Mutating a nanobody against a ClpS domain protein

The surface this nanobody covers is made largely of two helices and a short strand, with hydrophobic side chains lying among glutamates and a histidine. It belongs to an adaptor protein ClpS core domain-containing protein from Emiliania huxleyi.

The target sequence is MADAMPPRARAPTMDATSSARGELCSVLLMDDGFNMREYVARVLMMVCELSESEADRLMMQAHWEYSSVVGTWERPVAQHICDGLKQAGLHAAIQPESAIQTDSDEPS

The starting nanobody is QVQLVETGGGLVQAGGSLRLSCATSGFTFSRRLTGWYRQAPGKERELVASILGGGIILYADSVKGRFTISRDNAKNTISLEMNSLKPDDTAVYYCNISNLRSGRLSNWGQGTQVTVSS

Folding the sequences together gives this model.
């Protein structure tokens, strides 16, 4: 039994298209009914470099609220991390900040 | 003051191999995503190989099975071994190290050109 994620057998698919300079994307963890909670938290710790308490909180948030934001990075990184979570069997997606209606008033 | 210096690029025939190296200075690799990016003319910069904060290695589909990323923490170097090169691999290759908590990429080097001829 491997003591790590199966990193080399199936590298994640990169679906990245264009990225804006400096644009950030959020990586979402979505609820799933197939993975043990302990496993989900461990994957978050390993892939997203989260503490145990942070990973537990985000895993439970995804369970209760259907999704949680596990991190926000520039698109090339966010896509890569998201693909890593998917390769580990988790349900994950990215959400660009430009696709979110924000109250930050950046344009004004 | 982080400095990133890419070396090892060049002109090779399709099917050939190259080994890129990235010398870093000014910090440790702890809690960092380290990776190799490439940008071909007219295309977006893409992350093709990375070592994540937990030590997990990820590759883009277009390079998996052909490229191998490695890190030598004692020498502060990151390497990319590229085998079975294709003309589509022609690009400027960059290494970068990101702080996963900030989410931003900065301190890009000049990169190293890889040209694969048919």
């Amino acid at each position: 039994m491997a003591d790590a994620m199966p990193p080399r057998a199936r590298a994640p698919t990169m679906d990245a298209t264009s990225s804006a300079r400096g644009e950030l994307c959020s990586v979402l963890l979505m609820d799933d009914g197939f993975n043990m909670r302990e496993y989900v938290a461990r994957v978050l710790m390993m892939v997203c470099e989260l503490s145990e308490s942070e990973a537990d909180r985000l895993m439970m948030q995804a369970h209760w609220e259907y999704s949680s934001v596990v991190g926000t990075w520039e698109r090339p990184v966010a896509q890569h991390i998201c693909d890593g979570l998917k390769q580990a069997g988790l349900h994950a997606a990215i959400q660009p900040e430009s696709a979110i209606q924000t109250d930050s008033d950046e344009p004004s | 003051q982080v400095q990133l210096v890419e070396t090892g690029g060049g002109l090779v025939q399709a099917g050939g191999s190259l080994r890129l190296s990235c010398a870093t200075s000014g910090f440790t690799f702890s809690r960092r995503l380290t990776g190799w990016y490439r940008q071909a003319p007219g295309k977006e910069r893409e992350l093709v190989a990375s070592i994540l904060g937990g030590g997990i290695i990820l590759y883009a589909d277009s390079v998996k099975g052909r490229f191998t990323i490695s890190r030598d923490n004692a020498k502060n170097t990151i390497s990319l071994e590229m085998n079975s090169l294709k003309p589509d691999d022609t690009a400027v290759y960059y290494c970068n190290i990101s702080n996963l908590r900030s989410g931003r990429l900065s301190n890009w080097g000049q990169g190293t050109q890889v040209t694969v001829s048919s």

All structures and effects here are computed predictions, plausible but untested by experiment. Numbering runs sequentially along each chain, not by an antibody scheme. Each nanobody mutant is compared with the parent sequence, the best design so far.

We begin in CDR2, with glycine 54 to serine and isoleucine 56 to phenylalanine. Neither original residue holds a steady contact. The pair is predicted to improve binding greatly, and becomes the parent sequence. The nanobody shifts, its Phe56 lies against the target's Met46 and Val47, and its Ser54 backbone hydrogen-bonds to Glu49. Covering hydrophobic surface with a ring plausibly helps, though either mutation could contribute.

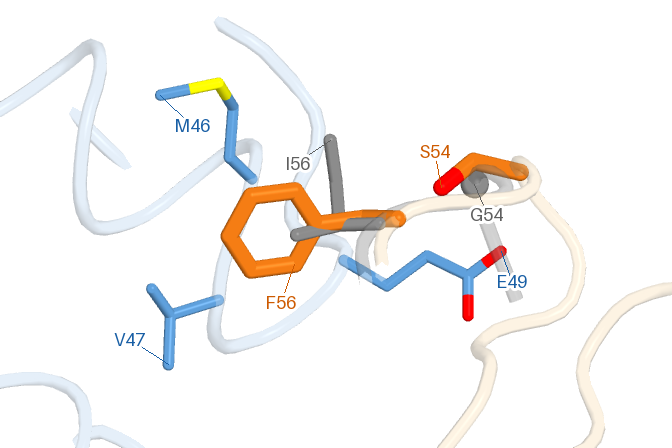
Glycine 54 to serine and isoleucine 56 to phenylalanine, old side chains gray and new orange, with target Met46, Val47 and Glu49 in blue. Only one of the repeated predictions is pictured each time, with dashes for its possible hydrogen bonds; some don't hold up in repeat predictions, and the text doesn't count them.

Next come leucine 58 to tyrosine and leucine 105 to histidine. The first leucine touches the target's His80 and Gly84, the second Glu74 and Val77. The result is a large predicted loss. No reliable placement emerges, perhaps because rings fit poorly where the leucines sat.

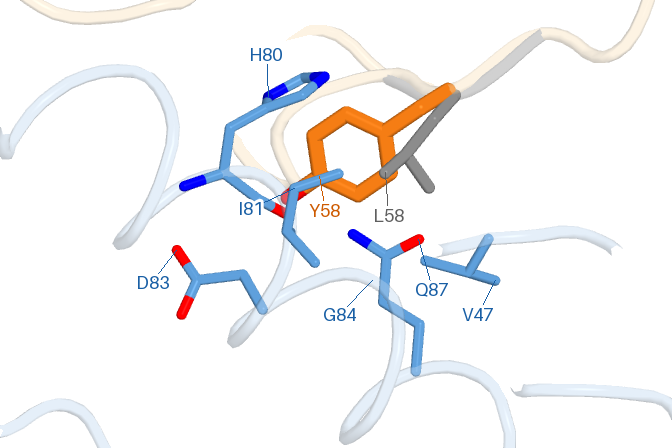
Leucine 58 to tyrosine, near target His80 and Gly84.

In CDR3, we take asparagine 99 to aspartate and arginine 104 to tyrosine. The asparagine has no stable partner, while the arginine touches the target's Leu24 and Glu74 and hydrogen-bonds to the Gly22 backbone. Binding is predicted to improve, and both mutations are kept. Asp99 stays unengaged, but Tyr104 meets Arg21, Leu24 and Glu74. A neutral ring may suit the neighborhood of the target's arginine better than another positive charge.

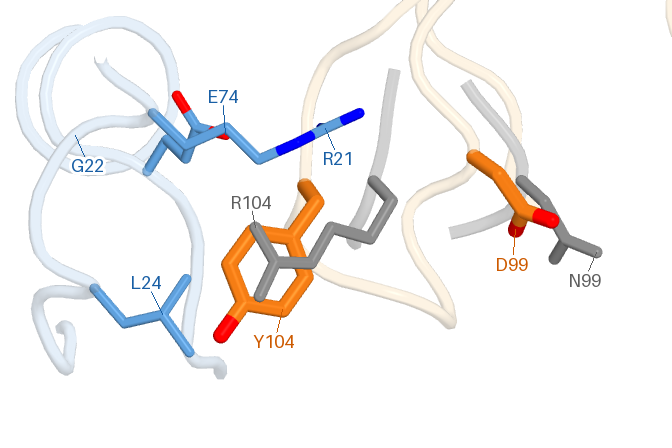
Asparagine 99 to aspartate and arginine 104 to tyrosine, with target Arg21, Leu24 and Glu74.

Now consider arginine 32 to asparagine in CDR1, with tyrosine 59 to leucine in CDR2. The arginine grazes the target's Glu49, and the tyrosine's backbone bonds to Gln87. The predicted loss is large. Asn32 has no steady contact, and Leu59 only brushes His80 and Gln87. Losing the hydrogen bond, or a positive charge near a glutamate, could be responsible.

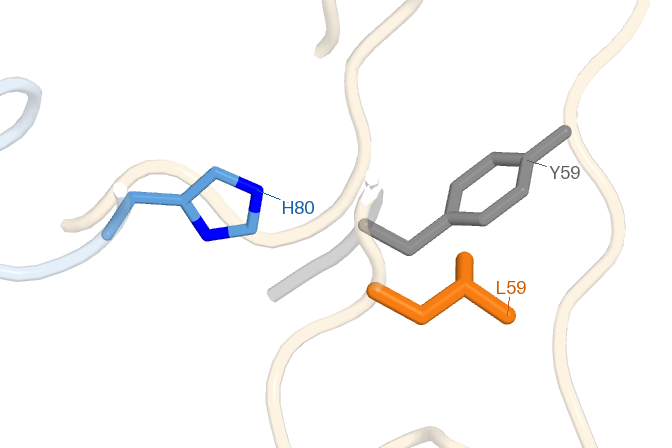
Tyrosine 59 to leucine, beside target His80.

Serine 50 to asparagine changes a CDR2 residue that hydrogen-bonds to the target's His80. This is predicted to impair binding severely. The complex becomes uncertain, suggesting there is room for a hydroxyl here but not a longer amide.

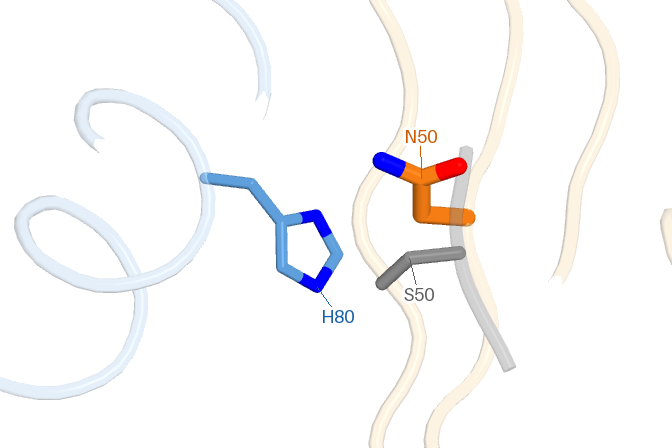
Serine 50 to asparagine, beside target His80.

The next mutant combines arginine 31 to lysine and glycine 103 to isoleucine. The CDR1 arginine hydrogen-bonds to the target's Glu49 and forms a salt bridge with Glu54, while the CDR3 glycine pairs backbone to backbone with Glu74. We see a large predicted loss, with no dependable pose. A branched side chain might disturb that pairing, and lysine cannot reproduce all of arginine's hydrogen bonds.

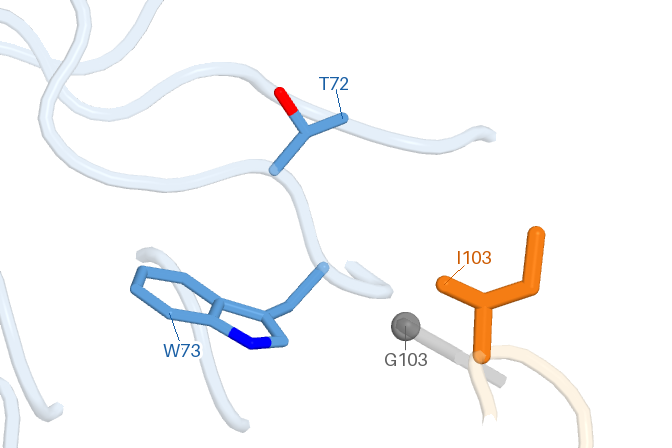
Glycine 103 to isoleucine, near target Thr72 and Trp73.

Leucine 58 to isoleucine moves a branch point in a residue that rests on the target's His80 and Gly84. It gives a predicted loss. Ile58 keeps those contacts and adds Ile81, but the nanobody moves and its framework Asp61 loses a hydrogen bond to Gln87. Branching near the backbone may force a less favorable seating.

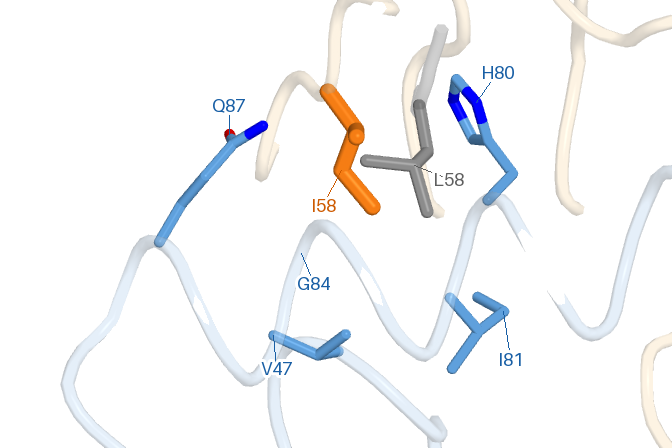
Leucine 58 to isoleucine, with target His80, Ile81 and Gly84.

Then we have serine 54 to arginine and phenylalanine 56 to leucine. In this parent sequence the serine only skims the target's Glu49, while the ring covers Met46 and Val47. Predicted binding falls sharply, and no clear arrangement emerges. Added bulk at 54 or reduced coverage at 56 could be the cause.

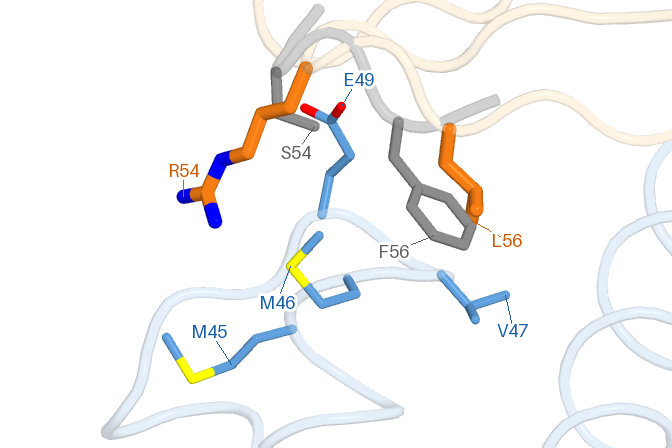
Serine 54 to arginine and phenylalanine 56 to leucine, with target Met46, Val47 and Glu49.

Back in CDR3, leucine 105 to phenylalanine comes with serine 106 to glutamine. The leucine sits against the target's Glu74 and Val77, and the serine has no lasting contact. The outcome is a large predicted loss. The nanobody cannot be placed with confidence, possibly because the ring crowds the interface.

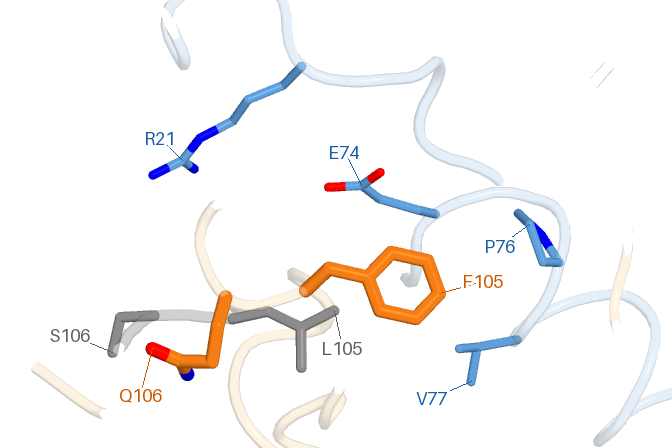
Leucine 105 to phenylalanine and serine 106 to glutamine, near target Glu74 and Val77.

Leucine 52 to alanine shortens a CDR2 side chain that leans on the target's Glu49. It is predicted to impair binding greatly. Ala52 hardly reaches Glu49, the pose changes, and the nanobody's Leu47 and Leu58 lose backbone bonds to His80. The leucine may act as a spacer that sets the nanobody's angle.

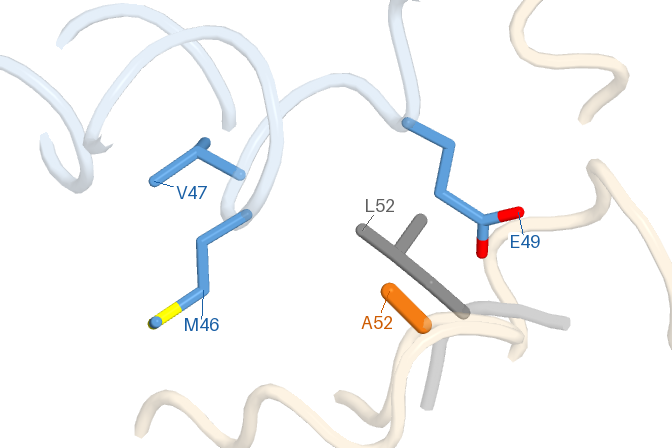
Leucine 52 to alanine, with target Met46, Val47 and Glu49.

Now take arginine 31 to isoleucine with leucine 105 to tyrosine. The arginine engages the target's Glu49 and Glu54, the leucine Glu74 and Val77. A large predicted loss follows. In a shifted pose, Ile31 has no steady partner, and Tyr105 lies against Arg21, Leu24 and Glu74, giving up Val77 and the backbone bond to Glu74. Either set of lost contacts could matter.

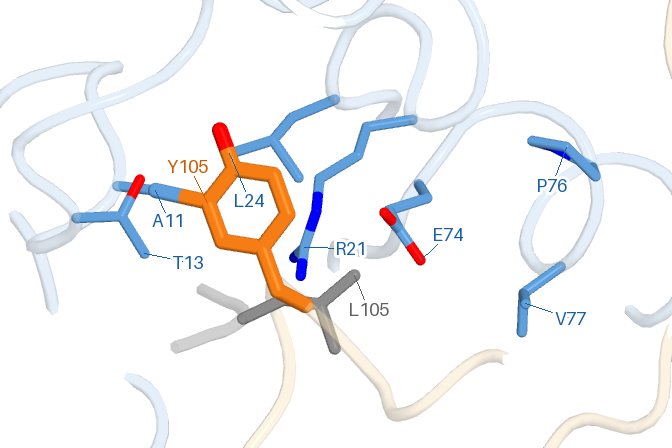
Leucine 105 to tyrosine, with target Arg21, Leu24, Glu74 and Val77.

What about leucine 105 to phenylalanine alone, at that same contact with the target's Glu74 and Val77? The predicted loss is large, and the pose is unresolved. So the ring suffices without the mutation at 106, probably because it fits this space poorly.

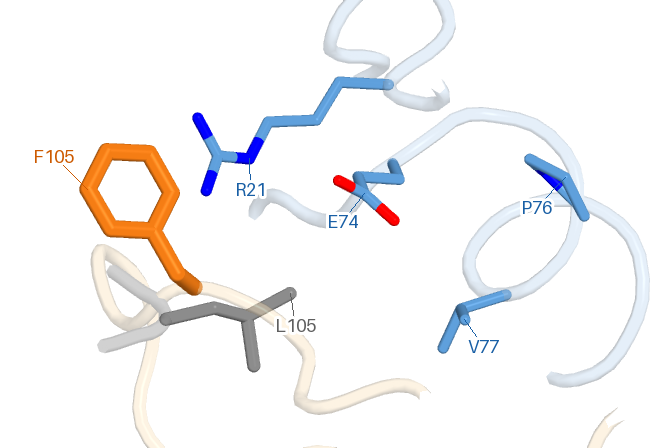
Leucine 105 to phenylalanine, near target Glu74, Pro76 and Val77.

Another CDR3 mutant pairs serine 98 to asparagine with tyrosine 104 to serine. The serine just reaches the target's Val77, and the tyrosine spans Arg21, Leu24 and Glu74. Binding is predicted to weaken greatly. Both new residues make only glancing contacts, so losing the ring's broad surface is a likely explanation, though it is not tested separately.

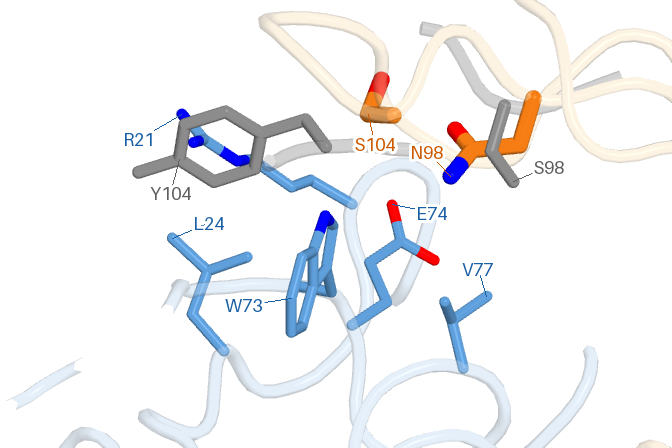
Serine 98 to asparagine and tyrosine 104 to serine, with target Arg21, Leu24, Glu74 and Val77.

Leucine 100 to valine alters a CDR3 residue that nestles against the target's Trp73 and bonds to it through the backbone. This brings a large predicted loss, with no trustworthy pose. Valine, shorter and branched earlier, may not match the shape needed beside the tryptophan.

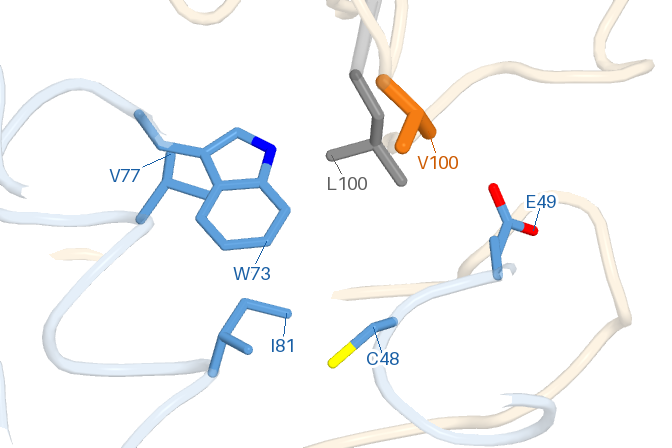
Leucine 100 to valine, near target Glu49 and Trp73.

We also try leucine 100 to phenylalanine with leucine 105 to threonine, changing the contacts with the target's Trp73, Glu74 and Val77. The pair is predicted to impair binding severely. The nanobody shifts, Phe100 leaves Trp73 for Cys48, Glu49 and Ile81, and Thr105 scarcely meets Glu74. The new packing apparently cannot replace the two leucines' backbone bonds to the strand.

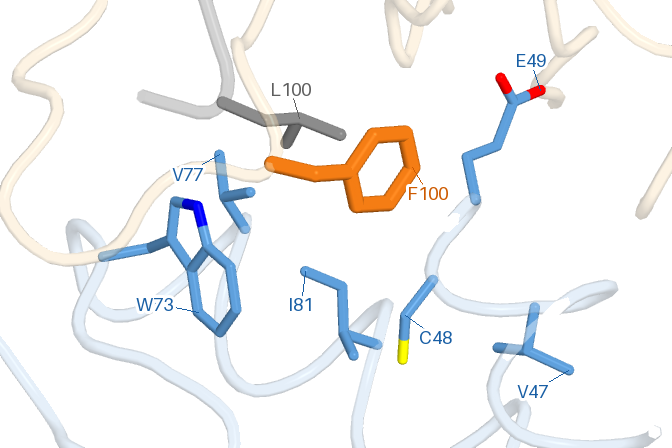
Leucine 100 to phenylalanine, with target Cys48, Glu49, Trp73 and Ile81.

Leucine 52 to tyrosine enlarges the side chain lying on the target's Glu49. The predicted loss is large, and no convincing complex forms in the model. Taken with the alanine result, this suggests a space suited to a medium-sized residue.

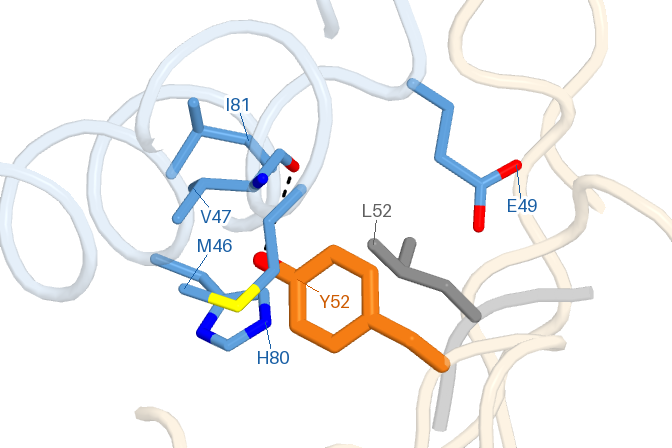
Leucine 52 to tyrosine, with target Val47, Glu49 and Ile81.

Leucine 58 to glutamine puts a polar group where the leucine meets the target's His80 and Gly84. This is a predicted gain, and it joins the parent sequence. Gln58 stays against His80 and hydrogen-bonds to its backbone. Elsewhere, the nanobody's Ser54 settles onto Glu49, while its Tyr59 loses the bond to Gln87. A slim, flexible amide may satisfy the target's backbone in a way the other residues tried here cannot.

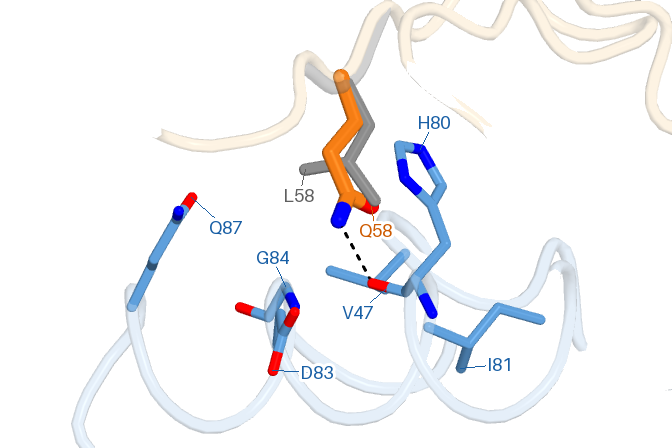
Leucine 58 to glutamine, with target His80, Gly84 and Gln87.

Next are arginine 32 to lysine and serine 98 to leucine. The arginine lightly touches the target's Glu49, and the serine Trp73 and Val77. Predicted binding is essentially unchanged, so the parent sequence stays. Lys32 remains peripheral, Leu98 presses against Trp73 and Val77, and the nanobody's Arg31 gains bonds to Glu49 and Glu54. The contacts do not explain why this brings no benefit.

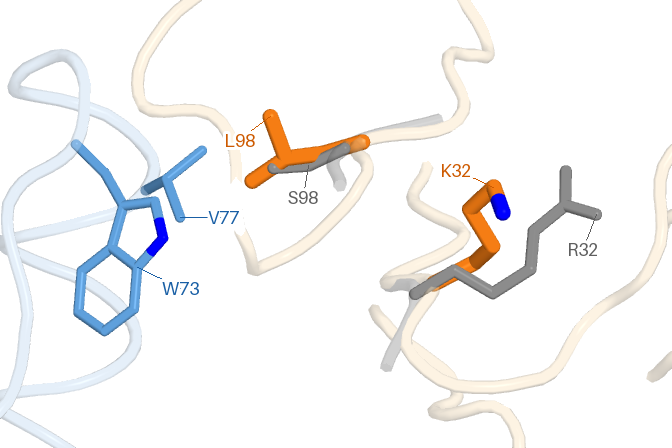
Arginine 32 to lysine and serine 98 to leucine, with target Trp73 and Val77.

Phenylalanine 56 to leucine, now alone, replaces the ring over the target's Met46 and Val47. It gives a large predicted loss. Leu56 touches the same two residues, but the pose shifts, suggesting that the ring's size and flat shape matter beyond simple hydrophobicity.

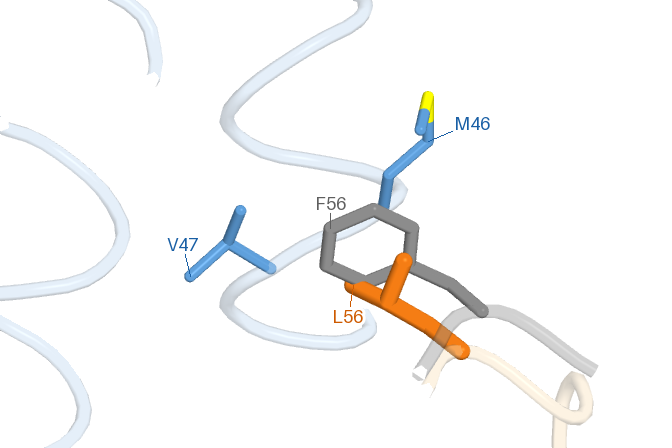
Phenylalanine 56 to leucine, beside target Met46 and Val47.

The best design therefore carries glycine 54 to serine, isoleucine 56 to phenylalanine, leucine 58 to glutamine, asparagine 99 to aspartate and arginine 104 to tyrosine. It is predicted to bind far better than the starting nanobody, with a confidently modelled interface.

Its sequence is QVQLVETGGGLVQAGGSLRLSCATSGFTFSRRLTGWYRQAPGKERELVASILGSGFIQYADSVKGRFTISRDNAKNTISLEMNSLKPDDTAVYYCNISDLRSGYLSNWGQGTQVTVSS

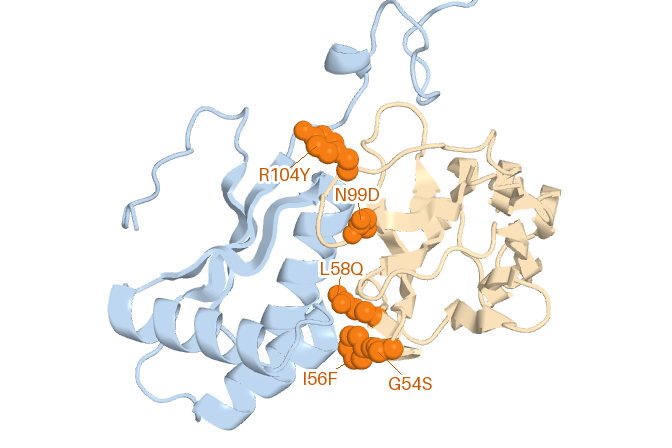
The final complex, with the target pale blue, the nanobody pale orange and the mutated side chains as orange spheres.

So what does this target want? In CDR2, the predictions favor an aromatic ring at 56 over the target's Met46 and Val47, a medium-sized leucine at 52 against Glu49, and two hydrogen-bonding partners for His80, a small serine at 50 and a flexible glutamine at 58. In CDR3, they favor Leu100, Gly103 and Leu105 holding the target's Trp73 and Glu74 through backbone bonds. Tyrosine at 104 and arginine at 31 also look useful, although their evidence, like that for Gly103, comes from paired mutations. The framework completes the interface along the target's helix from Arg75 to Gln87.

The predictions argue against rings at 105, extra bulk at 50, early branching at 58, a smaller side chain at 56, and resizing the leucines at 52 and 100. Above all, they favor side chains that fit the existing space, since extra contacts alone do not ensure a predicted gain.